A minibinder against an actinomycete HAD hydrolase

A tryptophan near the start of a helix is the most distinctive residue of this site on the target, a putative hydrolase of the HAD superfamily from Actinomycetes. Around it lie nonpolar side chains, several loops and a scattering of charges.

Target sequence: MPDTTAVHPGSAAPLDSATPVDSTAPLDSAKPLDVVWCDFGGVLTPHLDEAIGHVVEASGVPWPVLMAAAGEVARELGVTGLGPLELGLLSQQEWGARVAHALPPEQKSRVDLGRWDEYWYRDRPVNVELLEMLGELAATGVRIGMLTNSVAEWEPHRGRMLAGVTVFDAYVRSHEIGIAKPDPRIYAHADTVLAPSGGRVVLIDDLTANCEAAEANGWSSVHHVSTVDTVARLRAFAAR

Starting minibinder, 67 residues: MRERRKFSDNFRRIIKENWLLFSRFDSRFEEKYRELEKLDPDSPEYEEVMEEIEDIVEEFFEKFRSK

Co-folded model of the target and the binder:
């Protein structure tokens, strides 16, 4: 059985640099930072509220009803969530048609849900501050990858949003390999893409389950709740 | 006072089976699912956590109300 109790006390900070972190203090380690894997959605983009609002406004369908219909489509394919898209099982056009079919008759969509990406990605900014921090790490020799549960039809939007950004050494995309976070196999795969050279590997992700799965693979994680906190934690890893 | 929306057993099942999807849109779903996972489905504590989850879903109906 794994033992998760071996952590440093938070009160043992050296010198006067006792910056409090939340209750999830990072593991104390002498290993230098080697690889950072960064999530896209909710980390390099804002929280999803605005995108949700765009889909609800366009479709006229309440969000919980959309989520329930999408969940039913996933269940029919033996997966959960956005698995039909994120695992590459359906095109967005096919998925949208099935979601529309799963909606209650009184709550039909006013738009083609097979064009979901067009509503979702309207006017979404990118997290410039975090990209700048990743660039600082890359300049010191840290390798930077993107580890994303992603959808093939959404790639042009990510490409536009990241136009001119050159910090990423590799991309691991769930839809290309048929494996998604938090499945342990995606972290093992990422290790084959940017093989560690004995240093610390860190995942930045806004979902606790994804972070926990990364730590089970021997990585460290930064559970992204704000850019300020994420940058502070990355600087702490880098100072080792 | 607002009227509470009644959620069917089928809708409850969909929420539980798709907690990762819901939690991408509000991290409170992930927290509540983790609590729910530790509880006996027949316990009153389980029903209390399910009611909290339903309150979050009701917030979504209000927050993202269609026009």
């Amino acid at each position: 059985m794994p033992d998760t109790t071996a952590v440093h006390p938070g009160s043992a900070a050296p010198l006067d640099s006792a910056t409090p972190v939340d209750s999830t203090a990072p593991l104390d380690s002498a290993k230098p930072l080697d690889v950072v894997w960064c999530d896209f959605g909710g980390v390099l983009t804002p929280h999803l509220d605005e995108a949700i609002g765009h889909v609800v406004e366009a479709s006229g369908v309440p969000w919980p009803v959309l989520m329930a219909a999408a969940g039913e489509v996933a269940r029919e394919l033996g997966v959960t969530g956005l698995g039909p898209l994120e695992l590459g099982l359906l095109s967005q056009q096919e998925w949208g048609a099935r979601v529309a079919h799963a909606l209650p008759p009184e709550q039909k969509s006013r738009v083609d849900l097979g064009r979901w990406d067009e509503y979702w990605y309207r006017d979404r900014p990118v997290n410039v501050e975090l990209l700048e921090m990743l660039g600082e790490l890359a300049a010191t020799g840290v390798r930077i990858g993107m580890l994303t549960n992603s959808v093939a039809e959404w790639e042009p939007h990510r490409g536009r949003m990241l136009a001119g950004v050159t910090v990423f050494d590799a991309y691991v995309r769930s839809h290309e390999i048929g494996i998604a976070k938090p499945d342990p196999r995606i972290y093992a795969h990422a290790d084959t893409v940017l093989a560690p050279s004995g240093g610390r590997v860190v995942l930045i992700d806004d979902l606790t389950a994804n972070c926990e799965a990364a730590e089970a693979n021997g990585w460290s994680s930064v559970h992204h709740v704000s850019t300020v906190d994420t940058v502070a934690r990355l600087r702490a890893f880098a100072a080792r | 006072m607002r009227e509470r929306r009644k959620f069917s057993d089928n809708f409850r099942r969909i929420i539980k089976e798709n907690w990762l999807l819901f939690s991408r849109f509000d991290s409170r779903f992930e927290e509540k699912y983790r609590e729910l996972e530790k509880l006996d489905p027949d316990s009153p504590e389980y029903e209390e956590v399910m009611e909290e989850i339903e309150d979050i879903v009701e917030e979504f109906f209000e927050k993202f109300r269609s026009k």

All structures and shifts in binding described here were computed, and none was checked by experiment. Each step mutated the current lead, the best binder so far, and was compared with it.

The first step, L21F, was predicted to bind far more tightly and became the current lead. The starting design had no reliable placement on the target, whereas F21, in the binder's first helix, settled against target M67, G81 and L82. The larger ring probably filled this patch well enough to seat the helix.

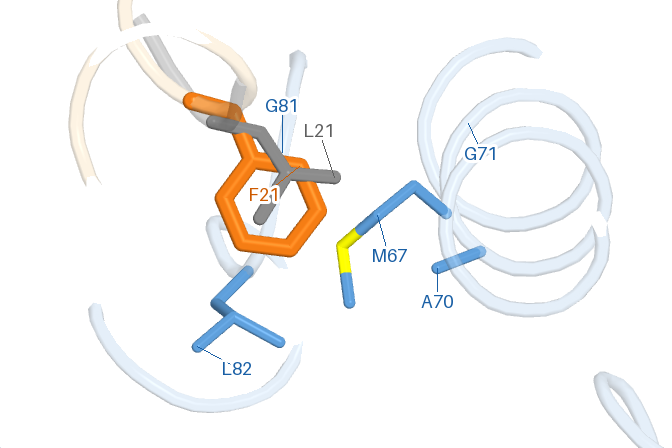
L21F near target M67, G81 and L82, with the old side chain gray, the new one orange and target residues blue. Dashes in these pictures mark polar contacts in a single prediction; the description keeps to bonds found in a majority of the models.

With E30T, predicted affinity decreased sharply. In the second helix, binder E30 had donated or accepted a hydrogen bond with target T208, and the threonine variant could not be placed with confidence. Threonine may have been too short to reach that partner.

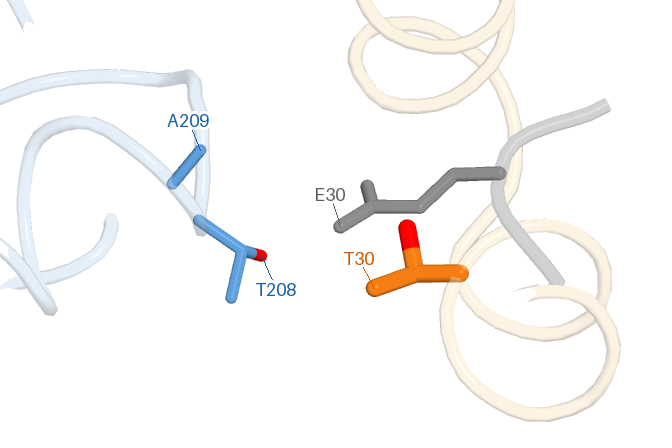
E30T beside target T208 and A209.

E17D was expected to reduce affinity greatly. The first-helix glutamate had only grazed target R75 and T80, while aspartate formed a salt bridge with R75 and backbone hydrogen bonds involving T80 and G81. The pose shifted, however, and despite other new contacts, binder F11, R13 and N18 lost their respective holds on target A68, E72 and G81. Those losses may have outweighed the gains.

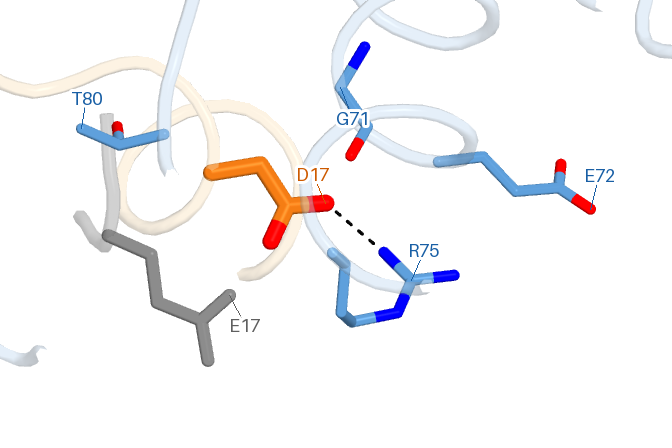
E17D with target G71, E72, R75 and T80.

L20K was predicted to be very harmful. Binder L20 had rested on target P182 and L207, and with lysine no dependable pose emerged. A charged side chain presumably suited this nonpolar pair poorly.

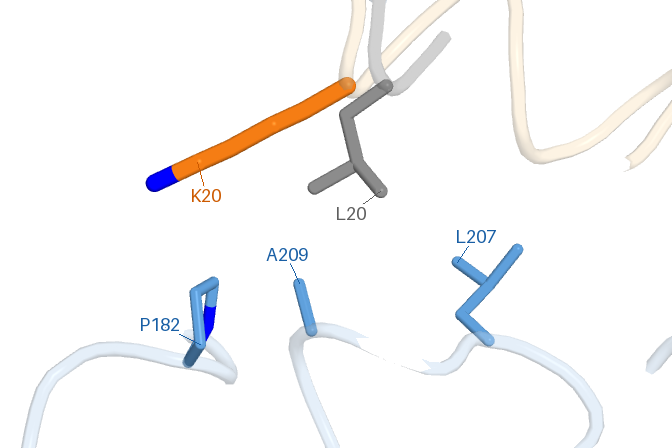
L20K near target P182, L207 and A209.

Predicted binding was much reduced by F25E. The ring had lain against target L48, I52, W63, M67 and W120, and the variant had no convincing pose. Glutamate would both give up that packing and put a charge in a hydrophobic cluster.

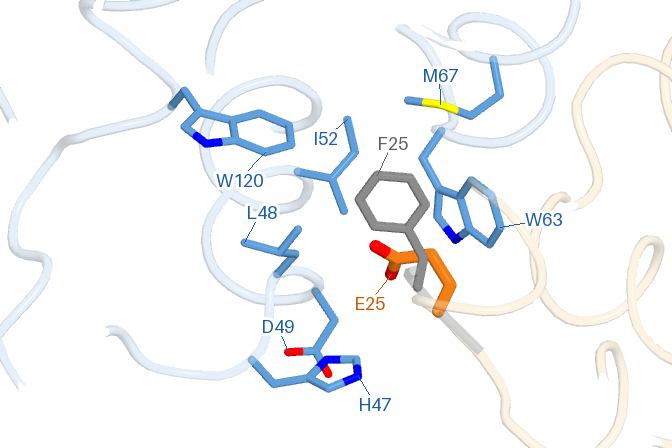
F25E among target L48, I52, W63, M67 and W120.

The F22I variant was predicted to bind far more weakly. Binder F22 had leaned on target W63 and M67, and isoleucine left the placement uncertain. A shorter, beta-branched side chain probably could not cover the same surface.

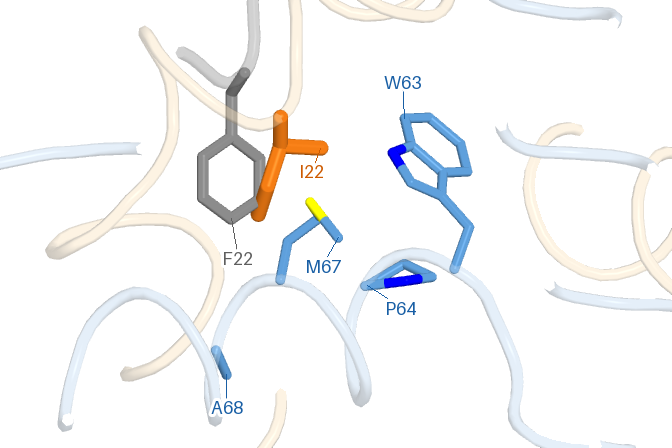
F22I beside target W63, P64, M67 and A68.

S66P was expected to enhance affinity, and it joined L21F in the current lead. Serine, in the binder's C-terminal loop, had made no lasting contact, but proline lay against target V56, G60, V61 and P62. Nearby, binder F64 traded target V56 for I52. Proline likely helped by adding nonpolar surface and stiffening the tail.

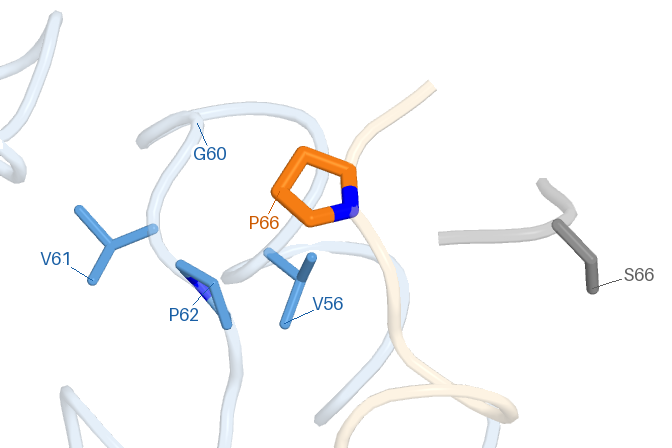
S66P with target V56, G60, V61 and P62.

F11W left predicted binding essentially unchanged and was not kept. Both rings reached from the first helix to target P64 and A68, so the extra bulk apparently fitted without adding anything.

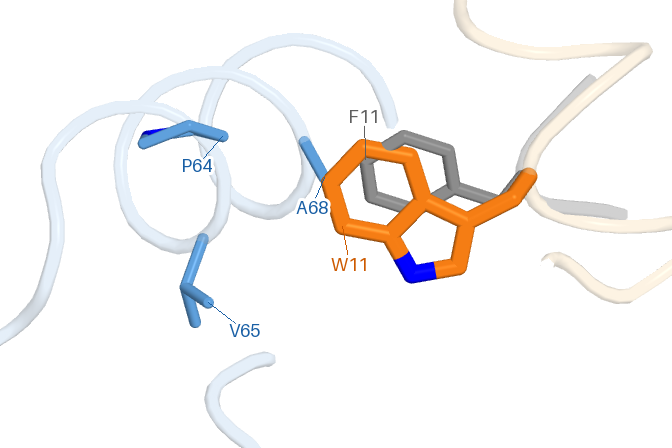
F11W near target P64, V65 and A68.

With F21L+F22W, predicted affinity increased, and the current lead now carried W22 and P66, with leucine restored at 21. Binder L21 touched target M67, G81 and L82 just as phenylalanine had. Binder F22 had by then contacted only target M67, while W22 also reached P64. The broader indole may have made a ring at 21 unnecessary, but neither mutation was tested alone on this lead, so the credit belongs to the pair.

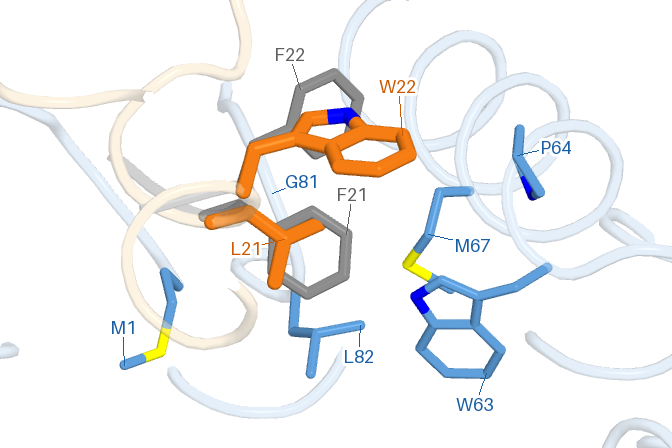
F21L+F22W with target W63, P64, M67, G81 and L82.

R65E was predicted to be harmless but brought no gain, and the lead stood. Either side chain at this tail position merely brushed target V56, which may be why reversing the charge mattered so little.

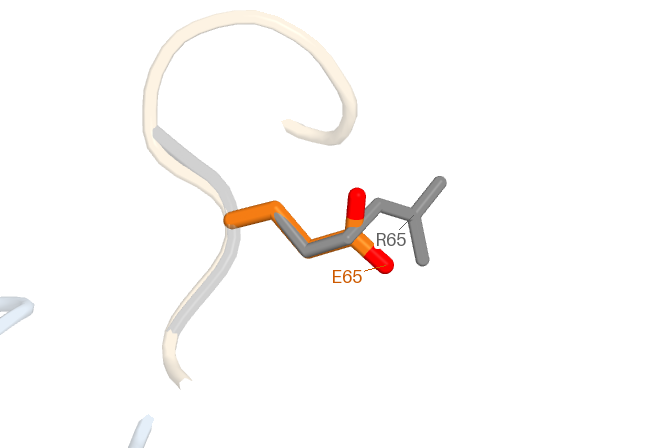
R65E, with no target residue near enough to be drawn.

S23W was expected to reduce affinity severely. The first-helix serine had scarcely reached target L207, whereas tryptophan packed against it, and binder F64 gained a contact with target W63. These contacts do not explain the result, though the bulky ring may have been hard to accommodate.

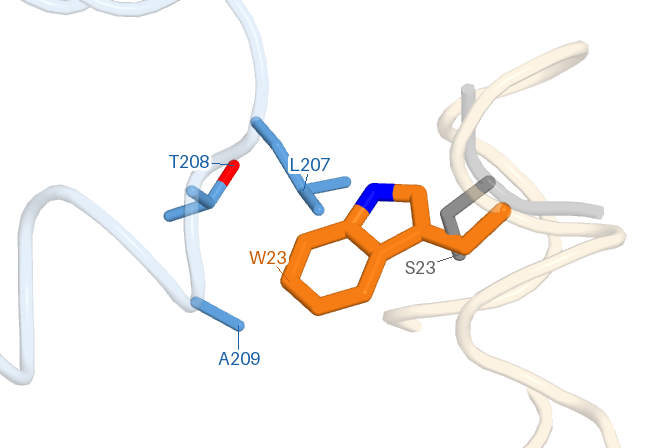
S23W beside target L207, T208 and A209.

For R13H+V57R, predicted binding was greatly reduced. Binder R13 had formed a salt bridge with target E72 and lain along R75, while V57, in the third helix, had touched target P64. No reliable pose remained. Losing the salt bridge, putting a charge against the proline, or both could have been responsible.

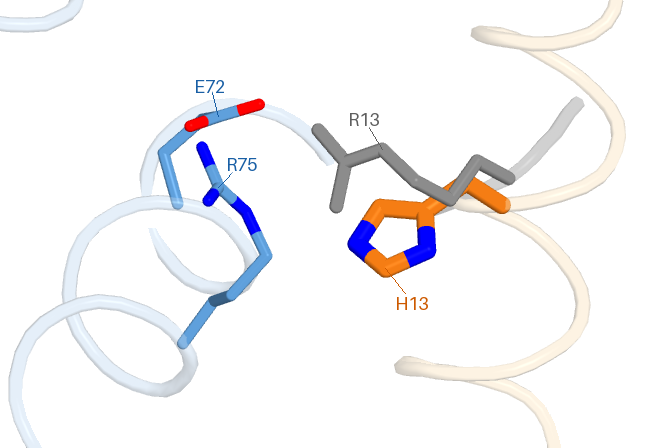
R13H near target E72 and R75.

The R13Y variant was predicted to bind more weakly. Tyrosine lost the salt bridge to target E72 and only skimmed R75. Arginine's pairing with E72 therefore seemed worth the cost of sitting near the like charge of R75.

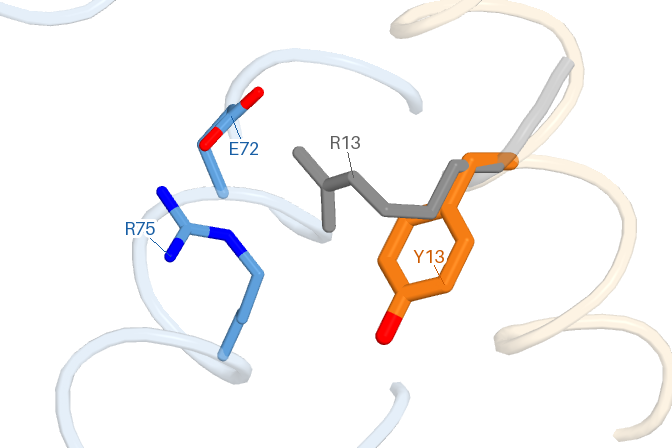
R13Y near target E72 and R75.

I14F+N18D was predicted to be strongly harmful. Binder F14 kept isoleucine's contacts with target A68 and E72 and added G71, while D18 kept the hydrogen bond to the target's G81 backbone and added T80. Elsewhere, binder N10 lost its bond to target E72, and L20 came off L207. Extra bulk or new charge may have disturbed the first helix, but the two effects could not be separated.

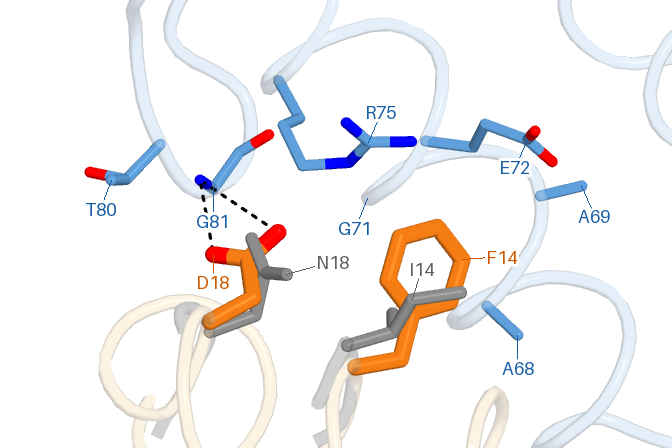
I14F+N18D with target A68, G71, E72, T80 and G81.

Predicted affinity decreased steeply with L21I. Isoleucine met the same target residues as leucine, M67, G81 and L82, so the contacts offer no explanation. Unlike leucine and phenylalanine, it branches next to the backbone, which may have compromised the helix or its fit.

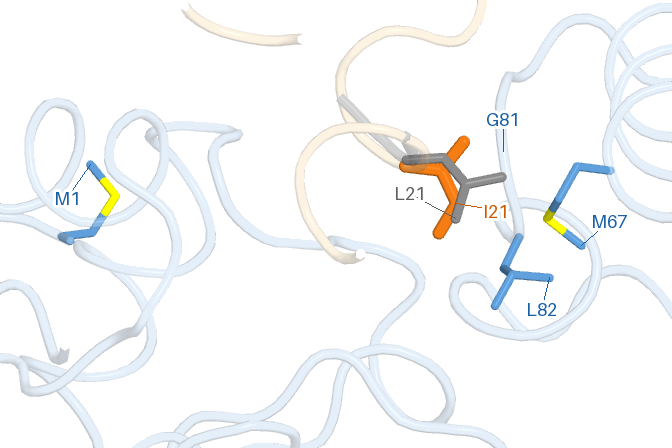
L21I beside target M67, G81 and L82.

F60Y was expected to reduce affinity. Both rings extended from the third helix onto target W63 and P64. No lost contact accounts for the difference, although a hydroxyl may have been costly in these nonpolar surroundings.

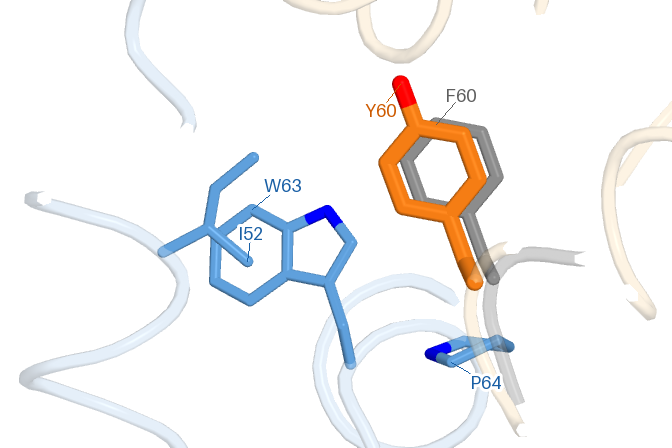
F60Y with target I52, W63 and P64.

The F11G variant was predicted to bind much more weakly. The ring covering target P64 and A68 was gone, and the binder could no longer be placed reliably. Since tryptophan had been tolerated here, lost packing, glycine's tendency to loosen a helix, or both were the likely causes.

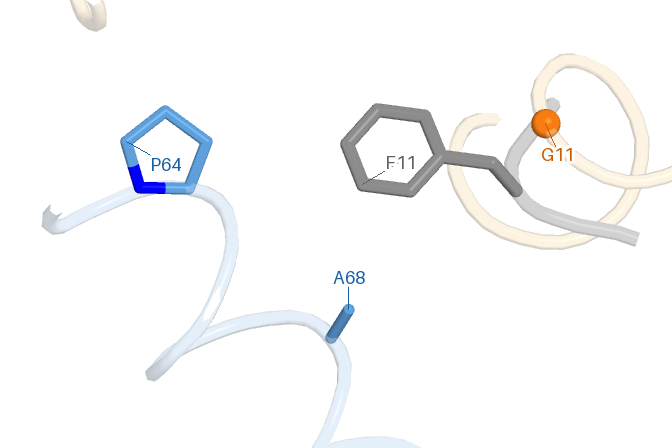
F11G near target P64 and A68.

The best design overall came from the F21L+F22W step. It differed from the start only by F22W+S66P and was predicted to bind far more tightly, in a confidently modelled pose.

Final sequence: MRERRKFSDNFRRIIKENWLLWSRFDSRFEEKYRELEKLDPDSPEYEEVMEEIEDIVEEFFEKFRPK

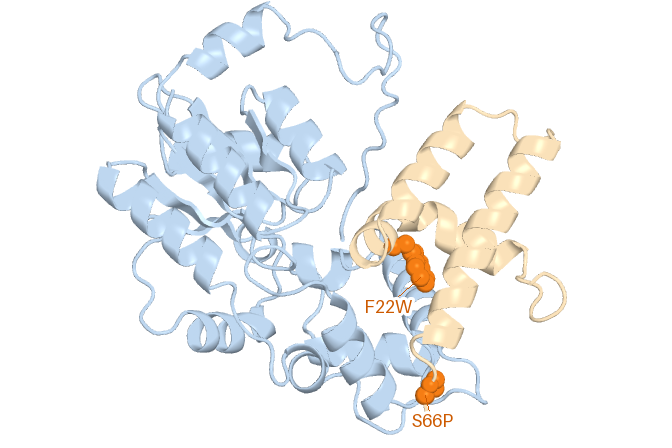
The final complex, with the target pale blue, the binder pale orange and the side chains that differ from the start as orange spheres.

Taken together, the predictions favor a binder that covers the target's nonpolar surface around W63, P64 and M67. That means aromatic rings at binder positions 11, 22 and 25, phenylalanine over tyrosine at 60, and preferably leucine at 21 paired with tryptophan at 22. Binder L20 on target P182 and L207 extends this packing, as does P66 on target V56, G60 and P62.

Around that core, they favor long polar side chains: binder R13 for target E72, E17 for R75, and E30 for T208. The final model also held salt bridges from binder R24, R34 and K63 to target D206, E212 and D49, respectively, though no step tested them. The predictions argue against charges at binder positions 20 and 25, isoleucine at 21 or 22, glycine at 11, tryptophan at 23, and shorter side chains at 17 or 30, even where such a mutation appears to add contacts.